# Nanobody substitutions against a NIPSNAP family protein

The target is a NIPSNAP family protein from Actinomycetospora.

Target sequence: MITCVVRYTIDPTKIDAFERFANAWMELVDRHGGTHHGYYLPGEGASDEALALFSFPGLAEYEIYRRRFGEDPEFLAADRIRDESGCVLRHERTFMRPLLPPHGP

Starting nanobody, numbered sequentially along the chain: QVQLVESGGGSVQAGGSLRLSCAASGYTISGYFMAWFRQAPGKGDERVAVIFSSFGYTNYADSVKGRFTISQDNAKNTVYLQMNSLKPEDTALYYCASDPSYSSYYGYDNWGQGTQVTVSS

Predicted structure:
């Protein structure tokens, strides 16, 4: 299993648009073979940083998901939220191996 | 200042082999998806191979599986495409691309100029 870590630089004045983009994207990841672990928005510290975490069984499954970006109407709709508002200034994607906490007792 | 430069194209008879190189400068390619695309006359772009070397991942288009091999030399910051058993249908402009982790939303941001491969019968 692999985890995609996306670091965003956002326009803080457009946080409402970023939240709408993030909510749409969380559903898209889940419907296209991934597991979304959430978006993490500015709290204390830098006002323009956000983080998203989601996982796939492997990079082959990630690539199937990624091929949808330019073709699928729901991905295109989410793109319009981001692009028309300008809420994302930059993003960085990193792939990491998850080390998750054990279940409860 | 980020550049991808392809080399190794040329003319070859069917059944022959060529090795393409894509040298990167201005960034370290080991953290990115690196891919080879091709464009034949009158056809759209086709991704023929992709590599993510830090996870040992490769993938190929069905049209080239078993004939083409993508590889990467991180010390030389270079990705390769070994093309064997070439067919006239492989005639195309071949170019490499990188999928950087932070400058584009949804695709390959850095593209090379391409190197021509011509396969004669």
């Amino acid at each position: 299993m692999i985890t995609c870590v996306v670091r965003y630089t956002i326009d803080p004045t457009k946080i409402d648009a970023f939240e709408r983009f993030a909510n749409a994207w969380m559903e898209l990841v889940d419907r296209h073979g991934g597991t979304h672990h959430g978006y993490y928005l500015p709290g204390e510290g830098a006002s323009d940083e956000a983080l998203a975490l989601f996982s796939f069984p492997g990079l082959a499954e990630y690539e199937i998901y990624r091929r949808r970006f330019g073709e699928d109407p729901e991905f295109l709709a989410a793109d319009r939220i981001r692009d028309e508002s300008g809420c994302v200034l930059r993003h960085e994607r990193t792939f990491m191996r998850p080390l998750l906490p054990p279940h409860g007792p | 200042q980020v550049q991808l430069v392809e080399s190794g194209g040329g003319s070859v008879q069917a059944g022959g082999s060529l090795r393409l190189s894509c040298a990167a400068s201005g960034y370290t390619i080991s953290g990115y998806f690196m891919a080879w695309f091709r464009q034949a006359p009158g056809k759209g772009d086709e991704r023929v191979a992709v590599i993510f070397s830090s996870f040992g991942y490769t993938n190929y288009a069905d049209s080239v599986k078993g004939r083409f091999t993508i590889s990467q030399d991180n010390a030389k910051n270079t990705v390769y495409l070994q093309m064997n058993s070439l067919k006239p249908e492989d005639t195309a402009l071949y170019y490499c691309a990188s999928d950087p982790s932070y400058s584009s939303y949804y695709g390959y941001d850095n593209w090379g100029q391409g190197t021509q491969v011509t396969v004669s019968s």

Every structure and every effect on binding described here is computed, not measured.

## Y57L and Y106M

The binder's Y57, in CDR2, lies against target L59 and A60 and hydrogen-bonds to E63. Its Y106, in CDR3, touches target W25 and F69 and hydrogen-bonds to D79 and R82. What happens with leucine and methionine in their places?

Result: Predicted binding is weaker, and the starting design remains the parent. No reliable pose emerges. Neither replacement has tyrosine's ring or hydroxyl, but their effects cannot be separated.

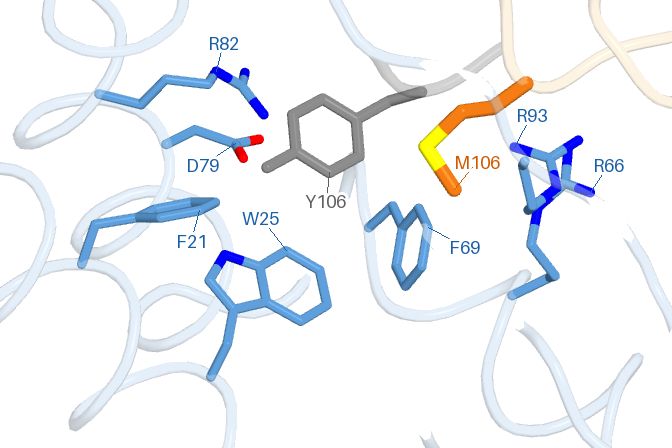
Y106M, with the old side chain gray, the new one orange, and target residues including W25, F69, D79 and R82 blue. Here and below, any dashes link polar atoms that lie close in one sampled model; the description keeps to bonds found in a majority of the models.

## Y102R, S103D and Y106D

In CDR3, Y102 rests on target E92, S103 grazes target H91, and Y106 bonds to target D79 and R82. How does the loop fare with charges at all three positions?

Result: Predicted affinity increases, and this mutant becomes the parent. The new residues hardly engage the target. Binder S104 gains a backbone hydrogen bond to target R66, but binder D99 and Y105 lose bonds to target R93 and H91, respectively. The contacts do not explain the gain.

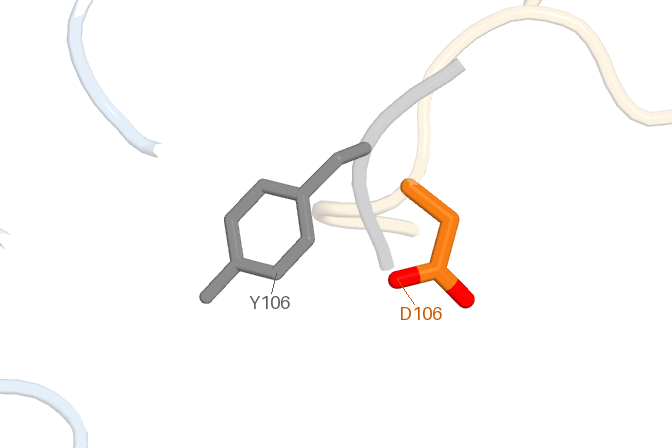
Y106D, with the old binder laid onto the new pose and no target residue near enough to draw.

## S101G

The binder's S101 makes a backbone hydrogen bond with R93, on a target strand. What does removing the serine side chain do?

Result: The mutant is predicted to bind better, and S101G is carried forward. G101 pairs backbone to backbone with target R93, which also regains its salt bridge to binder D99 and meets binder F33. Glycine's small size and flexibility probably let the loop settle against the strand.

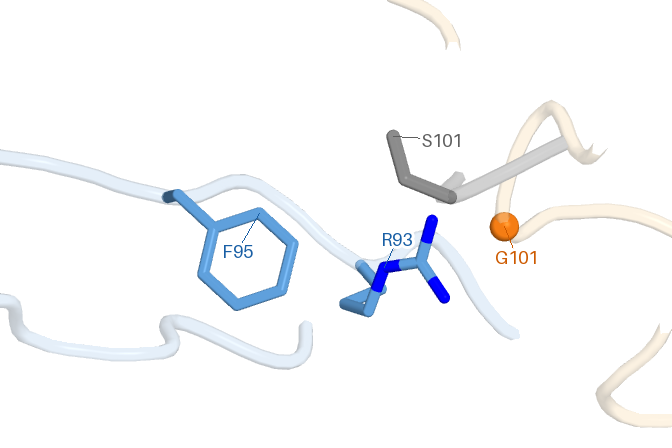
S101G beside target R93 and F95.

## R102S, D106Q and Y108Q

These CDR3 residues make only glancing contacts: R102 with target H91 and E92, and both D106 and Y108 with target R66. Does it matter if they become serine and glutamines?

Result: Predicted affinity is much lower, and the parent stays. The mutant cannot be placed with confidence. Light contact evidently does not guarantee that a position is free to change.

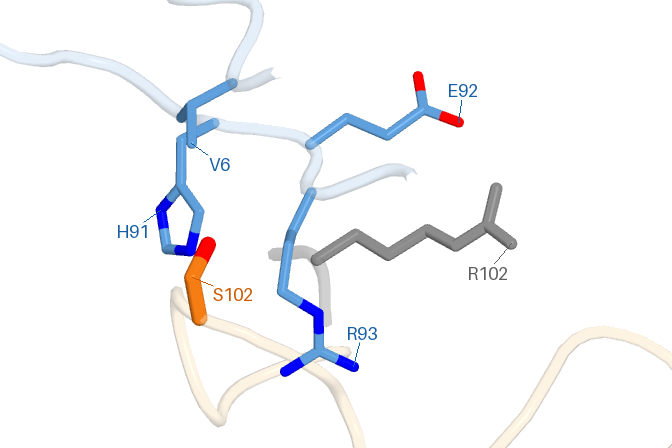
R102S laid onto the earlier pose, near target H91, E92 and R93.

## P100S and S104P

In CDR3, P100 brushes target R93, and S104 brushes target H91. What follows when one position loses a proline and the other gains one?

Result: Predicted binding is much stronger, and both substitutions join the parent. S100 still only brushes R93, while P104 packs against H91. Binder F33 reaches target R66, and binder Y105 hydrogen-bonds to target D83. The binder's R102 and D106 now form salt bridges too. Because proline restricts the backbone, the pair may reshape the loop to suit this surface.

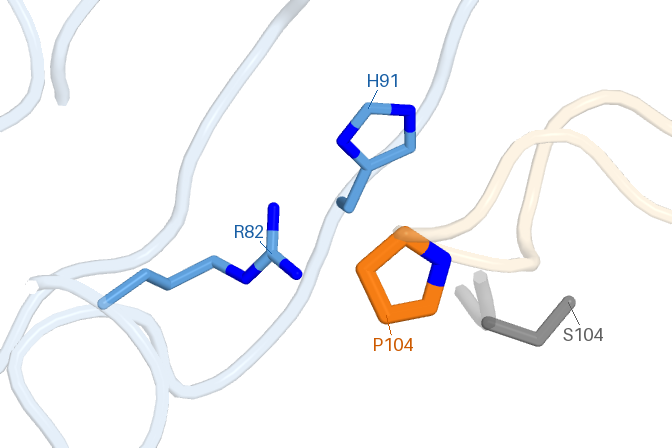
S104P near target R82 and H91, with the old binder laid onto the new pose.

## Y57W, S100N and Y105H

Binder Y57 hydrogen-bonds to target E63, and binder S100 skims target R93. The binder's Y105 rests on target D79 and bonds to D83. How do two different rings and an amide compare?

Result: Predicted affinity decreases sharply. W57 keeps the packing but not the hydrogen bond, N100 stays peripheral, and H105 bonds to target R82 and D83. Binder F33 loses some packing and binder R102 its salt bridge, which may outweigh what histidine adds.

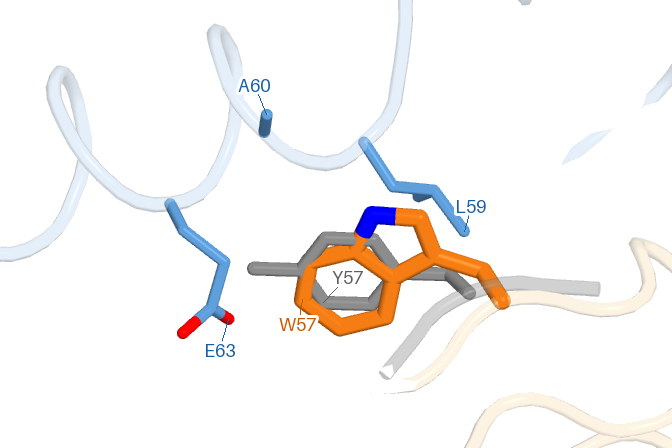
Y57W with target L59, A60 and E63.

## F52T, S100G and R102K

F52, in CDR2, covers target L59 and F95. In CDR3, S100 grazes target R93, and R102 forms a salt bridge with target E92. What comes of making each smaller?

Result: This mutant is predicted to bind worse. T52 retains only L59, G100 remains marginal, and K102 loses the bridge despite keeping the charge. Reduced hydrophobic cover and the missing ion pair are both plausible causes.

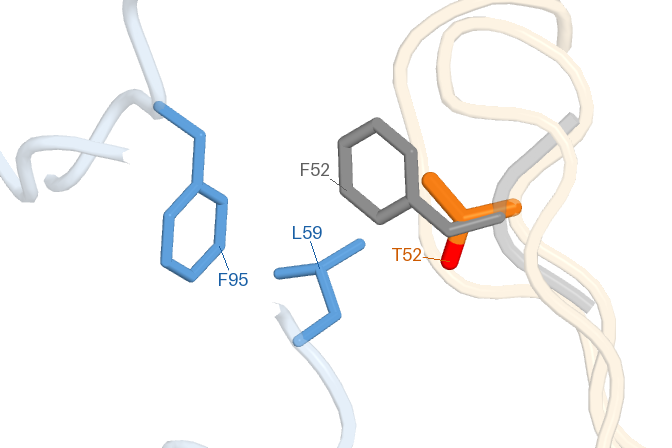
F52T beside target L59 and F95.

## V50I and N59T

The binder's V50 and N59, in CDR2, sit at the fringe of target E63. What effect do isoleucine and threonine have here?

Result: Predicted binding is far weaker. I50 stays at the fringe, and T59 makes no lasting contact. Target E63 loses its contact with binder F33 and its hydrogen bond to binder Y57, while binder P104 no longer packs against target H91. One or both positions may support neighbours that do the binding.

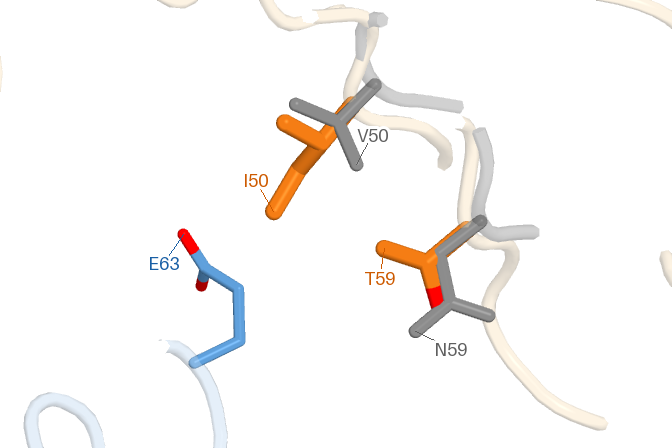
V50I and N59T near target E63.

## F55S, Y57R and N59F

In CDR2, F55 contacts target I2, L59, F95 and R97. Binder Y57 lies over target L59, A60 and E63, the last of which binder N59 just reaches. What if positions 55 and 57 lose their rings and position 59 gains one?

Result: Predicted affinity is far lower, with no dependable pose. Polar side chains probably suit the hydrophobic patch around target L59 poorly, although N59F may contribute.

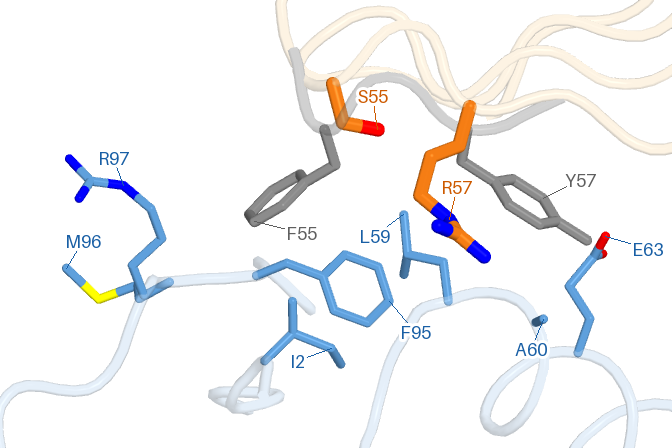
F55S and Y57R laid onto the earlier pose, near target I2, L59, E63 and F95.

## G101S and Y105S

Binder G101 pairs with the backbone of target R93, while binder Y105 engages target D79 and D83. How does serine serve at both positions?

Result: The mutant is predicted to bind much worse. S101 keeps a backbone hydrogen bond to R93, but S105 finds no steady partner, and binder D106 loses its bond to target Y62. Crowding at 101 and shorter reach at 105 could both matter.

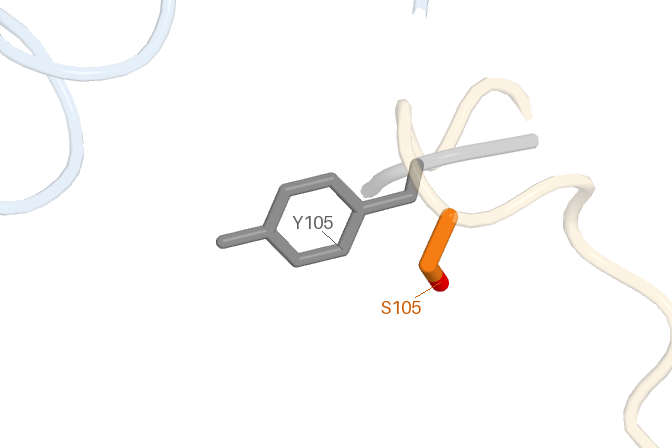
Y105S, with the old binder laid onto the new pose and no target residue close enough to show.

## I29V, R102Y and P104D

I29, in CDR1, has no stable target contact. In CDR3, R102 pairs with target E92, and P104 leans on target H91. What happens when 29 shrinks, 102 reverts to tyrosine and 104 turns acidic?

Result: Predicted affinity decreases. V29 stays out of contact, Y102 packs against and hydrogen-bonds to E92, and D104 only skims target R66 and H91. Binder Y105 trades its bond to target D83 for contact with R82. Losing the salt bridge or proline's rigidity may be responsible.

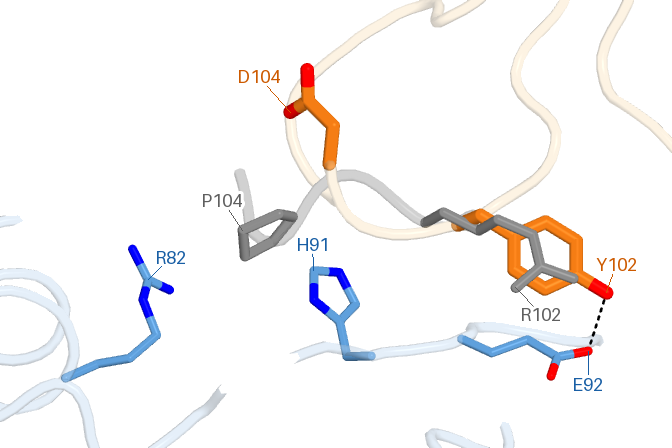
R102Y and P104D with target R82, H91 and E92.

## S100K and D106S

Binder S100 lightly touches target R93. Binder D106 forms a salt bridge with that arginine, hydrogen-bonds to target Y62, makes a backbone hydrogen bond with R66 and rests against F69. Which way does a more positive loop move the prediction?

Result: Predicted binding is much weaker. K100 and S106 scarcely touch the target, and the binder's R102 and Y105 change partners. Adding positive charge while removing an acid probably suits this arginine-bearing surface badly.

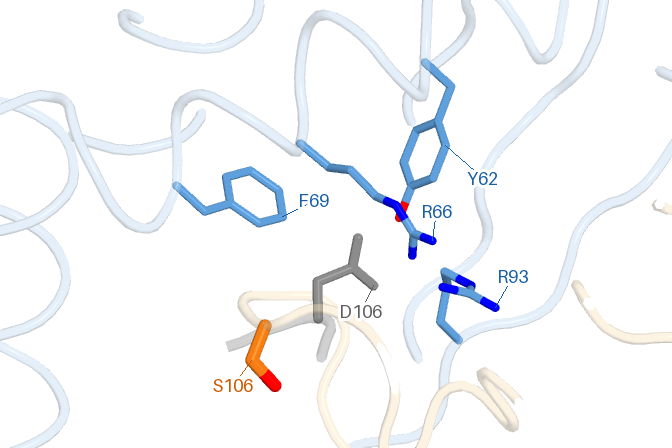
D106S with target Y62, R66, F69 and R93.

## D106L

The binder's D106 sits among target Y62, R66, F69 and R93. What does leucine, similarly branched but nonpolar, do there?

Result: Predicted affinity decreases greatly. L106 merely grazes R66, which loses its salt bridge to binder D99. New contacts from binder D103 and P104 do not compensate. This single substitution suggests that the site favors the carboxylate's charge and hydrogen bonding.

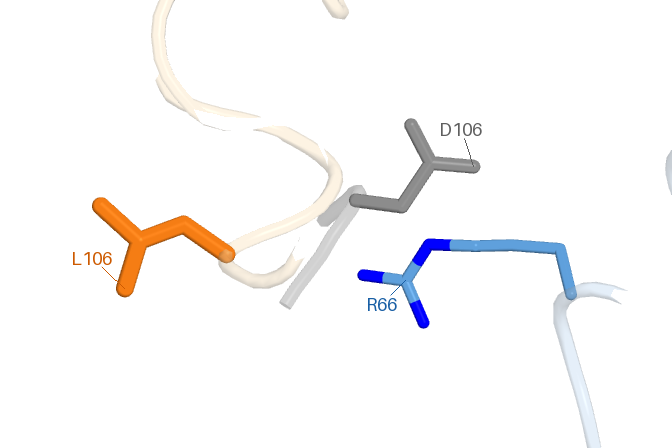
D106L near target R66, with the old binder laid onto the new pose.

## G101K, R102L and Y105H

The binder's G101, R102 and Y105 bond to target R93, E92 and D83, respectively. How do lysine, leucine and histidine perform in these roles?

Result: This combination is predicted to bind far worse. K101 preserves the backbone pairing, L102 lies against E92, and H105 hydrogen-bonds to target D79 and R82. However, binder D106 loses its hold on target Y62, R66 and F69, so part of the cost may arise elsewhere in the loop.

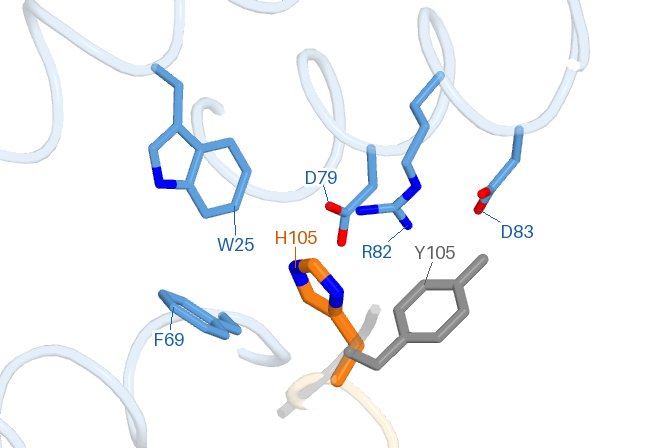
Y105H among target W25, F69, D79, R82 and D83.

## F52P and Y57R

In CDR2, F52 lies on target L59 and F95, while Y57 spans target L59, A60 and E63. What do proline and arginine bring to this patch?

Result: Predicted affinity is much lower, and the pose is too uncertain to interpret. Arginine could in principle pair with E63, but both rings are gone, and proline may distort the loop.

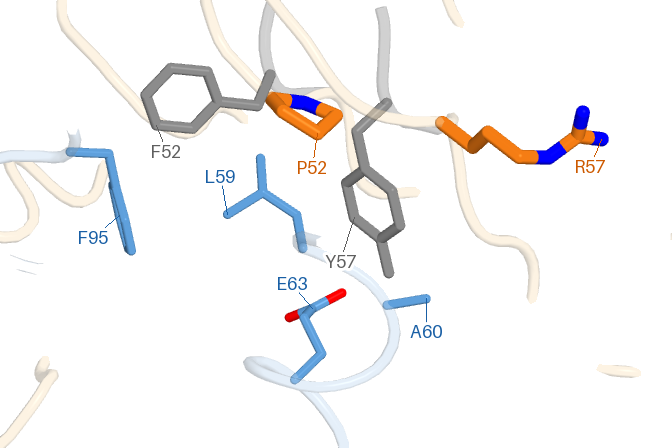
F52P and Y57R laid onto the earlier pose, beside target L59, A60, E63 and F95.

## G101Y

Binder G101 holds target R93 through its backbone. What happens when it acquires a tyrosine side chain?

Result: Predicted binding is far weaker. Y101 packs against R93 and keeps a backbone hydrogen bond to it, but binder F33 loses target R66, and binder D106 loses its bond to target Y62. The added bulk probably disturbs the surrounding fit.

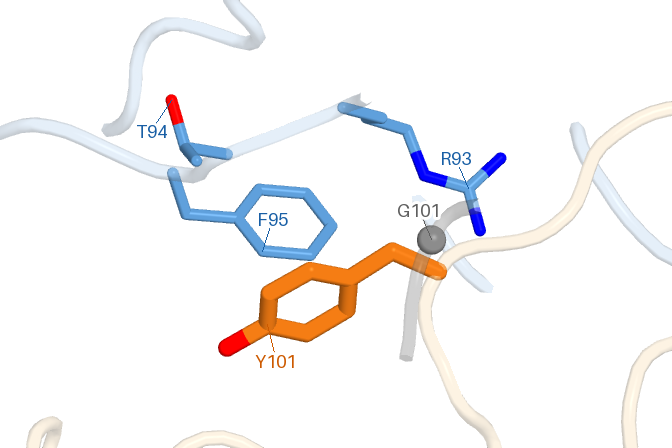
G101Y beside target R93, T94 and F95.

## D99E, G101S and Y105F

In CDR3, D99 forms salt bridges with target R66 and R93. Binder G101 pairs with the latter's backbone, and binder Y105 bonds to target D83. What is the net effect of a longer acid, a serine and a ring without its hydroxyl?

Result: Predicted affinity decreases steeply. E99 keeps the bridges and S101 the backbone pairing, while F105 moves to target W25, F69 and R82. Binder D106 loses its hydrogen bonds to target Y62 and R66, suggesting a less favorable loop arrangement.

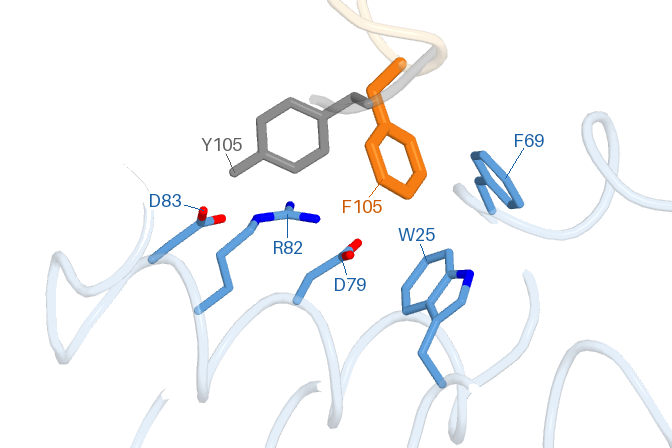
Y105F with target W25, F69, D79, R82 and D83.

## G101F

The binder's G101 lies along the target strand at R93. How does a purely hydrophobic ring fare here?

Result: The mutant is predicted to bind much worse. F101 contacts target R66, R93 and F95, and its backbone hydrogen bond is now with H91. Binder D99 loses its bridge to R93, and binder F33 its contact with R66. The ring seems to gain contacts at its neighbours' expense.

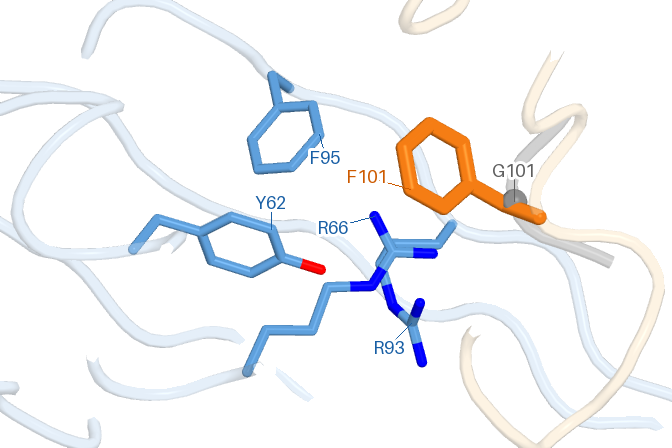
G101F among target Y62, R66, R93 and F95.

## V50A, S100P and D106P

Binder V50 and S100 just reach target E63 and R93, respectively, while binder D106 engages target Y62, R66, F69 and R93. What follows from trimming the valine and adding two prolines?

Result: Predicted affinity is far lower. A50 and P100 make no lasting contact, P106 only brushes R66, and binder R102 loses its salt bridge. Removing the aspartate is a likely contributor, and the prolines may also constrain the loop unfavorably.

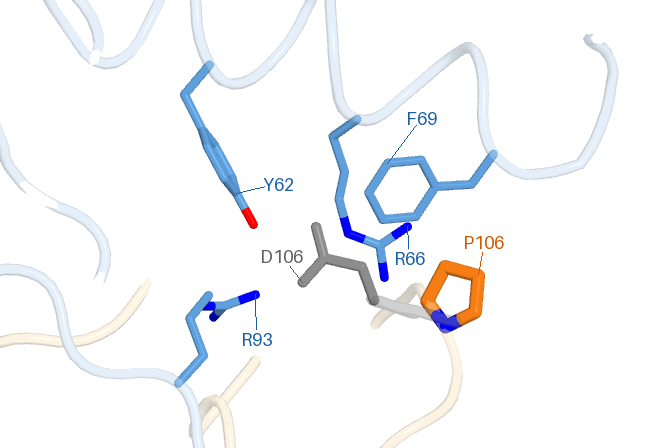
D106P with target Y62, R66, F69 and R93.

## What this target wants from a binder

The best design overall carries P100S, S101G, Y102R, S103D, S104P and Y106D. It is predicted to bind much better than the start, with a confidently modelled interface.

Final sequence: QVQLVESGGGSVQAGGSLRLSCAASGYTISGYFMAWFRQAPGKGDERVAVIFSSFGYTNYADSVKGRFTISQDNAKNTVYLQMNSLKPEDTALYYCASDSGRDPYDGYDNWGQGTQVTVSS

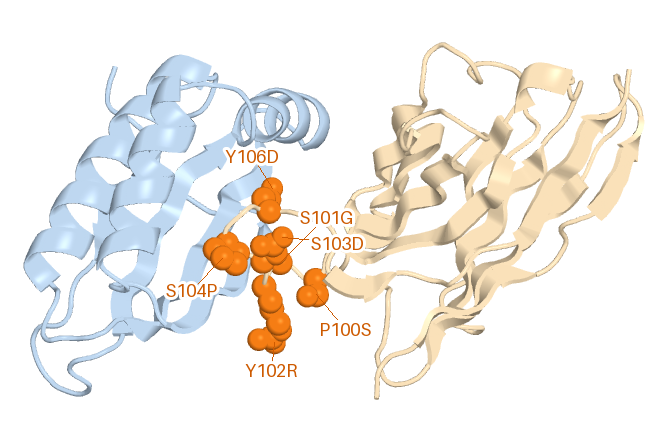
The final complex, with the target pale blue, the binder pale orange and side chains that differ from the start as orange spheres.

The predictions favor aromatic binder residues at 33, 52, 55 and 57, covering the target surface around L59 and F95. Tyrosine at 57 also supplies a hydrogen bond to target E63.

In CDR3, they favor complementary charges: D99 facing target R66 and R93, D106 facing target R93, and R102 facing target E92. They also favor a close-fitting loop, with glycine at 101 against the target strand, proline at 104 on target H91, and tyrosine at 105 reaching target D79 and D83. The evidence is clearest for the binder's G101 and D106, which single substitutions isolate. The other preferences rest on contacts and combined changes.

The predictions argue against adding a side chain at binder position 101, removing the acid at 106, or stripping the rings from CDR2. Even mild changes at the fringe, such as V50I with N59T, can lower predicted affinity, so judge each substitution by what its neighbours lose as well as by what it touches.